# Antibody Fv variants against a halobacterial DUF3194 protein

The binder covers a mostly helical surface on a DUF3194 domain-containing protein from Halobacteria. Small and hydrophobic residues lie among acidic side chains there, with a polar patch of lysine, glutamine and serine alongside.

Target sequence: MTSDTDADADVGSETDEPSDETVVQTASDAAEGLIFSRYKQSEVRDYDVTITFEDGVLEVDVYLNAPDEEDGPDPERVADDAALAARQAVDELFADGQ

Starting antibody Fv: VH: QVQLQESGPGLVKPSETLSLTCTVSGFSVVGARLHWVRQAPGKGLEWLGVIYGGIYPKYNTPFTSRLTISVDTSKNQFSLKLSSVTAADTAVYYCARMGFNGDIHWGQGTLVTVSS VL: EIVLTQSPDFQSVTPKEKVTITCRASQSISNFLHWYQQKPDQSPKLLIKHATTLVSGIPSRFSGSGSGTDFTLTINSLEAEDAATYYCQQIDDFPYTFGQGTKLEIK

Backbone model:
Amino acid sequence: MTSDTDADADVGSETDEPSDETVVQTASDAAEGLIFSRYKQSEVRDYDVTITFEDGVLEVDVYLNAPDEEDGPDPERVADDAALAARQAVDELFADGQ
Amino acid sequence: QVQLQESGPGLVKPSETLSLTCTVSGFSVVGARLHWVRQAPGKGLEWLGVIYGGIYPKYNTPFTSRLTISVDTSKNQFSLKLSSVTAADTAVYYCARMGFNGDIHWGQGTLVTVSS
Amino acid sequence: EIVLTQSPDFQSVTPKEKVTITCRASQSISNFLHWYQQKPDQSPKLLIKHATTLVSGIPSRFSGSGSGTDFTLTINSLEAEDAATYYCQQIDDFPYTFGQGTKLEIK
């Protein structure tokens, strides 16, 4: 990473990569955000968002125990959407350059 | 260290659009749960809305037709636009990040006055 | 919409007394309630999260209790610096409404 061989010190490292901590936090936030956009906090009986980011590979696993009612959200679809939201958020994080 | 700071015009004319920006540091707006809250002078706190993941807004019912919350990921900022303002929209406006563990970080607030 | 009703609206209190502020929700919100302190010209300050959890750095004289619909903020031995307005907020369901506030003044 050339932080910048440019002589302009004011522009430092405009393309800094996100830290692993930022990647994991961004993915987790996106997955949880999707879940609670569909459910009240108290409706979710249990959930788990497991994020690993190693060697540039993101793995997302979402477990969700929430009501499966005919007129309400489908918890399996919500879990899948949450995992997708996490991957998309990380893609966006890297596209924006940190 | 998480920080949020509101900015925008302090005076807006009636019928125009109130526009504020929250600049953040210490976290990415991508994926974050980001709120706007206001407080009219001498009055209580009023929750305006939230945006999740940059694309999932929820607005308090009275504001659904006038309020837009959006995110600019390239600047690590999020914003509020409130259209068709009246004197009743005069308030201190706060931005905030609320984590799912219950932690919350507030901006310092900015007063917006709606006046002819 | 979940309405939070605080009681009392206003209380004038003597230092070292125990103060109790209540918040009643119009429907069950489990433990998804926060308590804030706000002094003039300042941002709200989180005191208690999830009904009962004291936030790091907040004095131990503050405590929260309750679940479901009935919640209580207690200041066990009031100090002069506790003069402020206190708000509850529910974070169970949108919109994340606040109570109307309780103003505490030192006698």

All structures and binding outcomes described here are computed, and none is measured. Binder residues are labelled heavy or light, and numbering runs sequentially along each chain instead of following an antibody scheme.

At the start, heavy V30 rests against target T26, A89 and E92, and heavy T73 in the framework hydrogen-bonds to target E92 and D96. Heavy Y52 and K58 meet target G33 and S37, respectively. Heavy R97 forms a salt bridge with target D29, and heavy F100 lies against target E32. Light F32, D92 and D93 cover target K40, Q41 and S42. Each variant is compared with the parent sequence, meaning the best design up to that point.

## CDR-H1 and the target helices

With heavy S28→P, the predicted affinity of the binder for the target rises. The serine only grazes target T26 and L93, whereas proline settles against target T22 and L93. Its nonpolar ring probably suits the leucine better, and it may also stiffen the loop. This variant becomes the parent sequence.

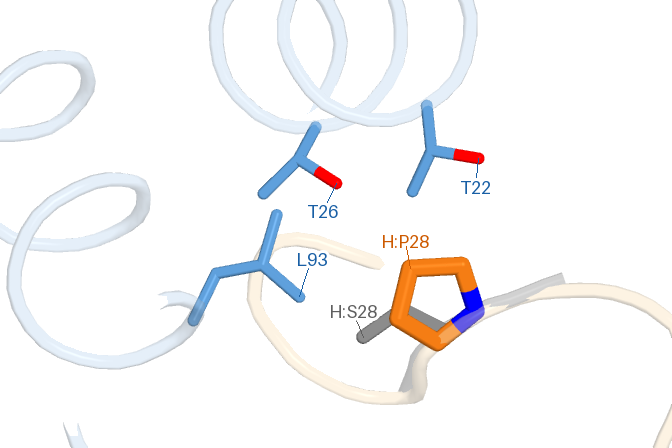
Heavy S28→P, with the old side chain in gray, the new one in orange and target T22, T26 and L93 in blue. Here and below, any dashes link polar atoms that lie close in one sampled model; the description keeps to bonds found in a majority of the models.

With heavy V30→R, the binder is expected to bind much less tightly. Arginine still reaches target A89 and E92 but loses target T26. Heavy K58 also lets go of target S37, and heavy T73 loses its hydrogen bond to target E92. A long, charged side chain seems to unsettle a fit that compact valine allows, so valine stays.

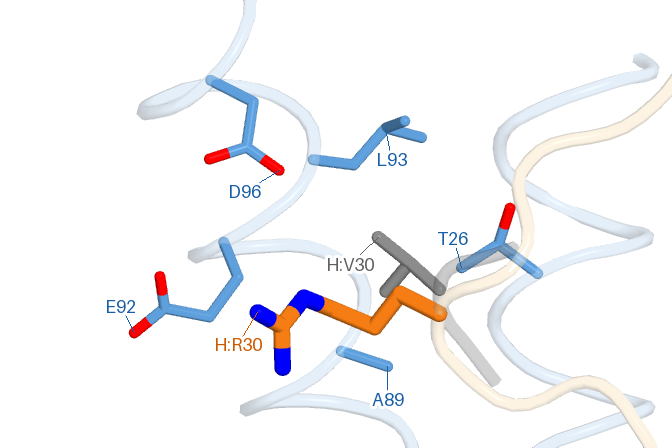
Heavy V30→R beside target T26, A89, E92, L93 and D96.

## CDR-L3 at the polar patch and CDR-H1 at the helix face

Modelled next is light D92→H, and it appears to impair binding severely. The aspartate side chain hydrogen-bonds to the backbone of target Q41 and S42 and to the S42 side chain, while its own backbone bonds to that of Q41. Histidine keeps the last two links but loses the first two, and heavy K58 comes away from target S37. A new backbone hydrogen bond from light I91 to target Q41 and a salt bridge from light D93 to target K40 apparently cannot compensate.

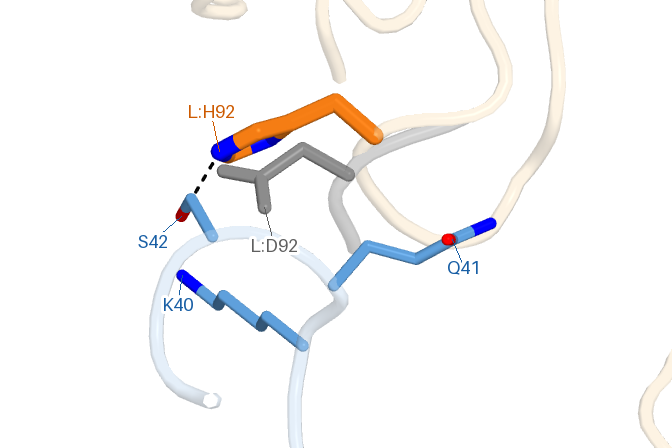
Light D92→H beside target K40, Q41 and S42.

Grafting heavy G31→D onto the parent sequence greatly loosens its predicted grip on the target. Glycine skims target T26, D29, A30 and A89, while aspartate brushes target Q25, T26 and D29. Heavy R33 gains a salt bridge to target E32 and light I91 bonds to target Q41, but the hydrogen bonds from heavy K58 to target S37 and heavy T73 to target E92 disappear. Crowding is a likely cause, perhaps worsened by repulsion from target D29.

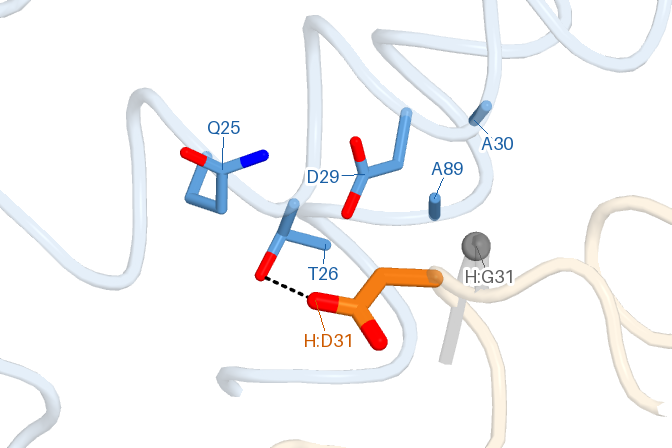
Heavy G31→D with target Q25, T26, D29, A30 and A89.

For the heavy I55→T + light D92→T variant, the computed strength of binding shrinks sharply. Heavy position 55, in CDR-H2, makes no lasting contact with either side chain. Light T92 keeps only the backbone link to target Q41, although light D93 gains a salt bridge to target K40. The missing aspartate bonds are a plausible cause, but this variant cannot separate the two mutations.

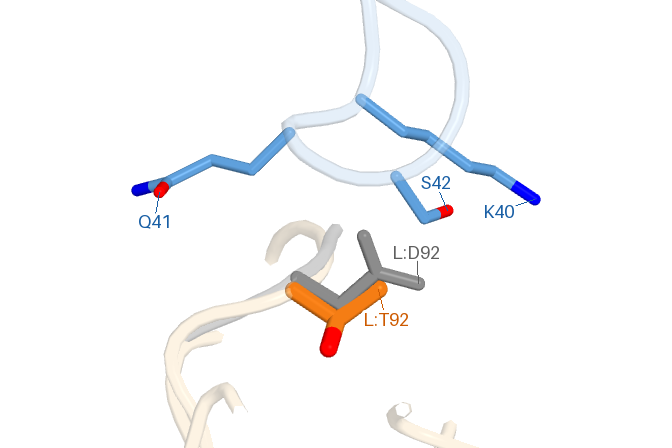
Light D92→T beside target K40, Q41 and S42.

With light D92→Q, predicted affinity falls steeply. Glutamine preserves most of the network, losing only the bond from its side chain to the backbone of target Q41. Heavy V30 even gains contact with target L93, and heavy R33 bonds to the backbone of target D29. The size of the drop suggests that aspartate's charge or shorter reach matters in addition to its hydrogen bonding.

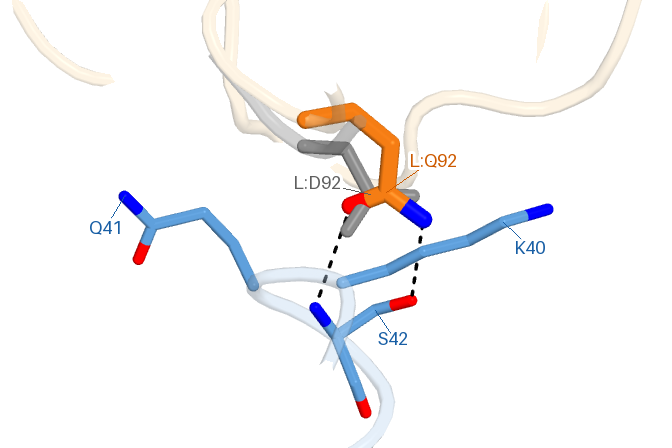
Light D92→Q with target K40, Q41 and S42.

With light D92→L, the binder is expected to bind far less tightly. No reliable bound arrangement emerges, so the new contacts cannot be described. Leucine resembles aspartate in shape, but its side chain has no charge and cannot hydrogen-bond, which probably leaves the polar patch unsatisfied. The parent sequence keeps light D92 and still carries only heavy S28→P.

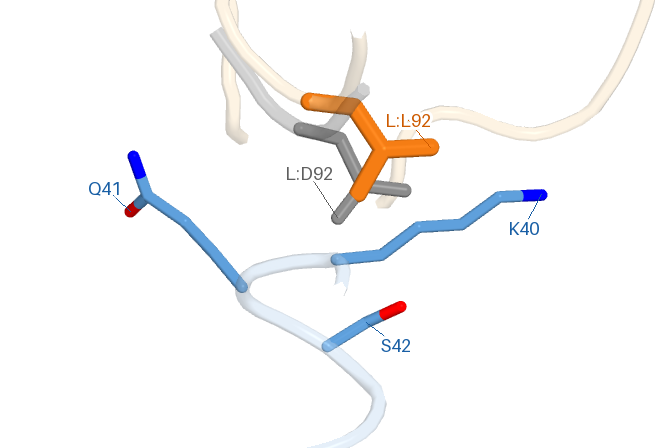
Light D92→L shown with target K40, Q41 and S42.

## CDR-H2 and CDR-H1 along the helical surface

The mutation modelled here is heavy K58→A, and it appears to leave binding essentially unaffected. Alanine gives up lysine's packing against target S37 and its hydrogen bond to that residue's backbone, while light I91 gains a backbone bond to target Q41. The lysine contact therefore looks dispensable, and its loss alone is unlikely to explain the earlier drops. The parent sequence is unchanged.

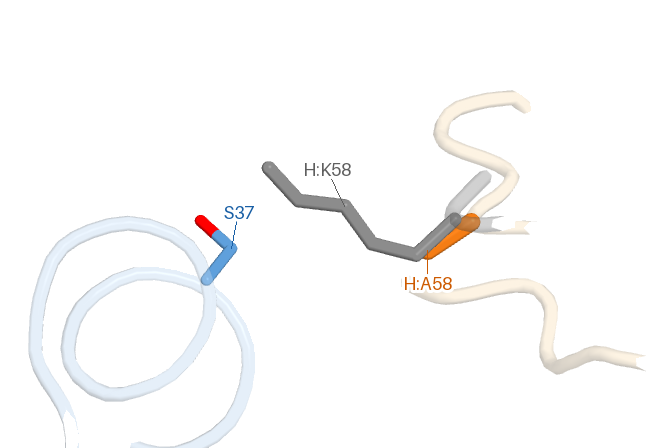
Heavy K58→A beside target S37.

Introducing heavy G31→A into the parent sequence markedly loosens its modelled grip. Alanine presses on target T26, and light I91 bonds to target Q41. However, heavy V30 loses target A89, and heavy T73 loses both its packing and its hydrogen bond with target E92. Since a methyl group and an aspartate are both costly, this position seems to need glycine's small size or backbone freedom.

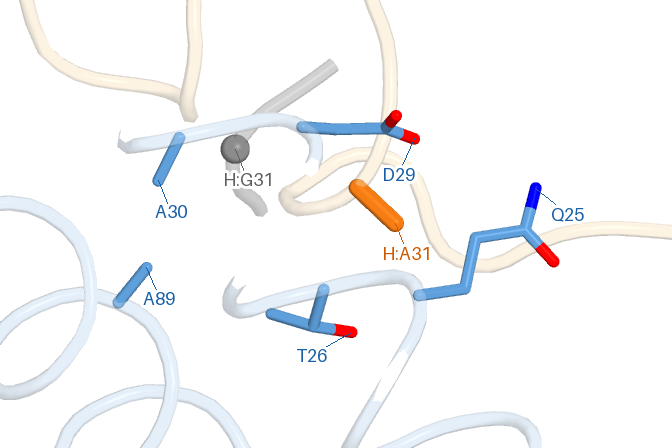
Heavy G31→A with target Q25, T26, D29, A30 and A89.

For the heavy Y56→F variant, the predicted strength of binding persists at about the same level. Tyrosine lies against target L34, whereas phenylalanine holds no stable contact, and heavy K58 again leaves target S37. Neither the hydroxyl nor the tyrosine's packing seems to contribute much. The mutation is not carried forward.

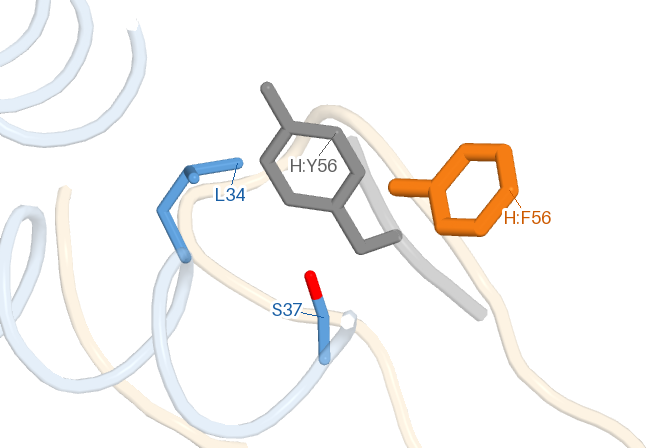
Heavy Y56→F beside target L34 and S37.

With heavy Y56→I + heavy I104→Q, computed affinity rises. Heavy I56 packs against target S37, where tyrosine met target L34. Heavy position 104, in CDR-H3, has no sustained target contact before or after. A branched aliphatic side chain may fit the helix better, or glutamine may help indirectly through its loop, so neither can take the credit alone. Both enter the parent sequence.

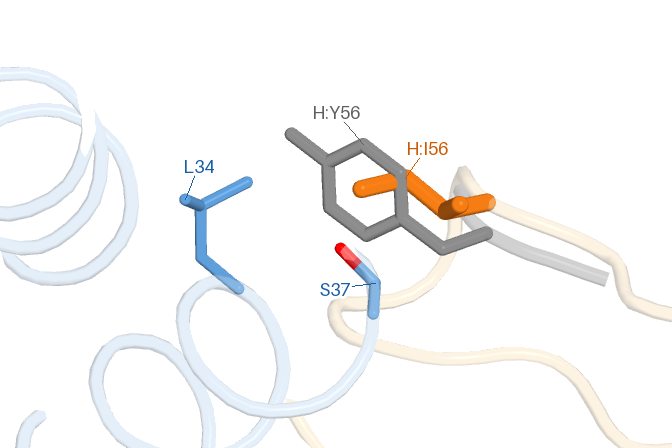
Heavy Y56→I beside target L34 and S37.

With heavy R33→N, the binder is expected to bind more tightly. Arginine makes only glancing contact with target Q41, while asparagine hydrogen-bonds to the backbone of target D29. Heavy G31 now bonds backbone to backbone with target A30, and heavy F100 and light I91 both engage target Q41, at the cost of heavy T73 packing against target E92. The shorter side chain plausibly lets the loop sit closer to the helix. This mutation joins the parent sequence.

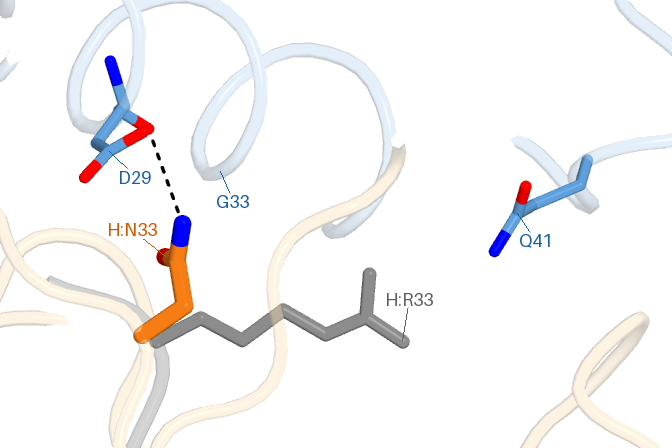
Heavy R33→N with target D29, G33 and Q41.

## CDR-H2 over target G33

When heavy Y52→N is modelled, binding appears largely unaffected. Tyrosine spreads across target G33, F36 and S37. Asparagine touches only target G33 but adds a hydrogen bond to its backbone, which may offset the lost packing. The parent sequence keeps tyrosine.

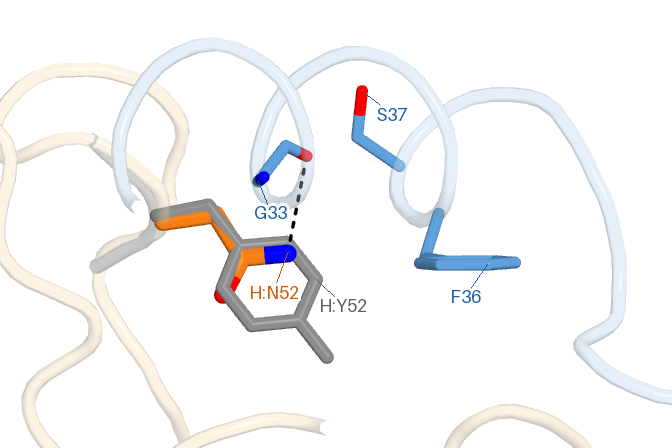
Heavy Y52→N beside target G33, F36 and S37.

Grafting heavy Y52→F onto the parent sequence leaves its predicted grip about the same. The ring still covers target G33 and S37, though it no longer meets target F36. That contact and the hydroxyl both seem optional, and tyrosine again stays.

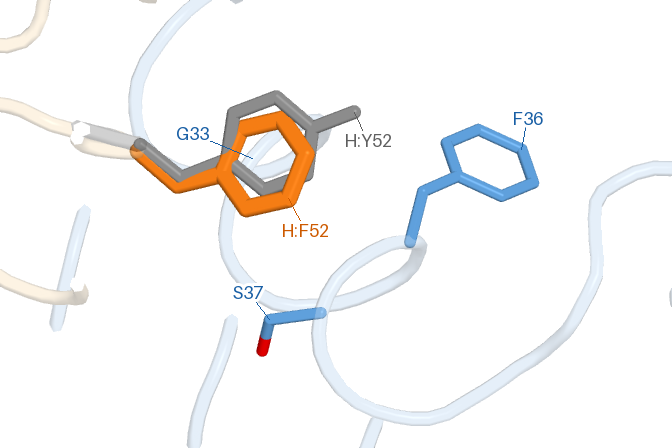
Heavy Y52→F with target G33, F36 and S37.

## CDR-H1 and CDR-H3

For the heavy P28→N + heavy R97→V variant, the computed strength of binding holds roughly steady. Asparagine keeps contact with target L93 but loses target T22, and valine removes the salt bridge to target D29. Heavy F27 gains packing against target Q25. The salt bridge may be worth little, or the two mutations may offset each other. Neither is carried forward.

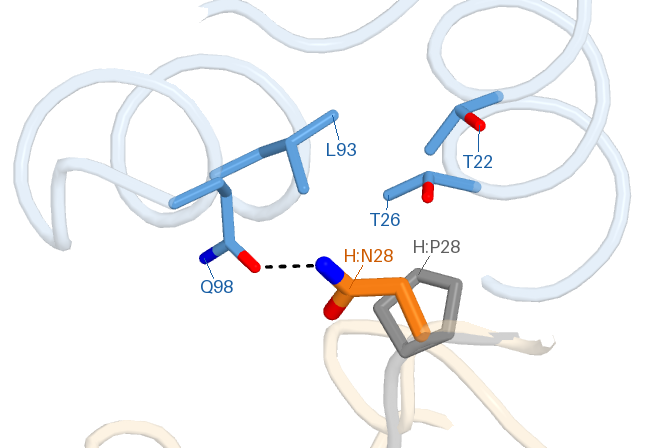
Heavy P28→N with target T22, T26, L93 and Q98.

## The whole interface

The best design carries heavy S28→P + heavy R33→N + heavy Y56→I + heavy I104→Q. It is predicted to bind far better than the starting Fv, and its interface is modelled with confidence.

Final sequence: VH: QVQLQESGPGLVKPSETLSLTCTVSGFPVVGANLHWVRQAPGKGLEWLGVIYGGIIPKYNTPFTSRLTISVDTSKNQFSLKLSSVTAADTAVYYCARMGFNGDQHWGQGTLVTVSS VL: EIVLTQSPDFQSVTPKEKVTITCRASQSISNFLHWYQQKPDQSPKLLIKHATTLVSGIPSRFSGSGSGTDFTLTINSLEAEDAATYYCQQIDDFPYTFGQGTKLEIK

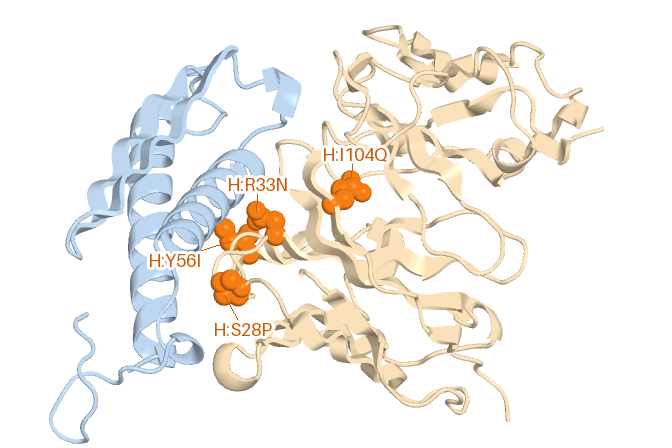
The final complex, with the target in pale blue, the binder in pale orange and the side chains that differ from the start as orange spheres.

The predictions favor a binder that lies close to the helices and hydrogen-bonds to the target's backbone. They most clearly favor aspartate at light 92 against target Q41 and S42, glycine at heavy 31 beside target A30, and compact, hydrophobic valine at heavy 30 against target A89, E92 and L93. Proline at heavy 28 suits target T22 and L93, and a short amide at heavy 33 suits the backbone of target D29. Isoleucine at heavy 56, which covers target L34 and S37 in the final complex, is supported only in combination with glutamine at heavy 104.

Heavy 52 and 58 tolerate the substitutions tried, while heavy F100 and light F32 supply aromatic packing that remains untested. The predictions argue against replacing light D92, adding a side chain at heavy 31, or placing a long, charged arginine at heavy 30 or 33.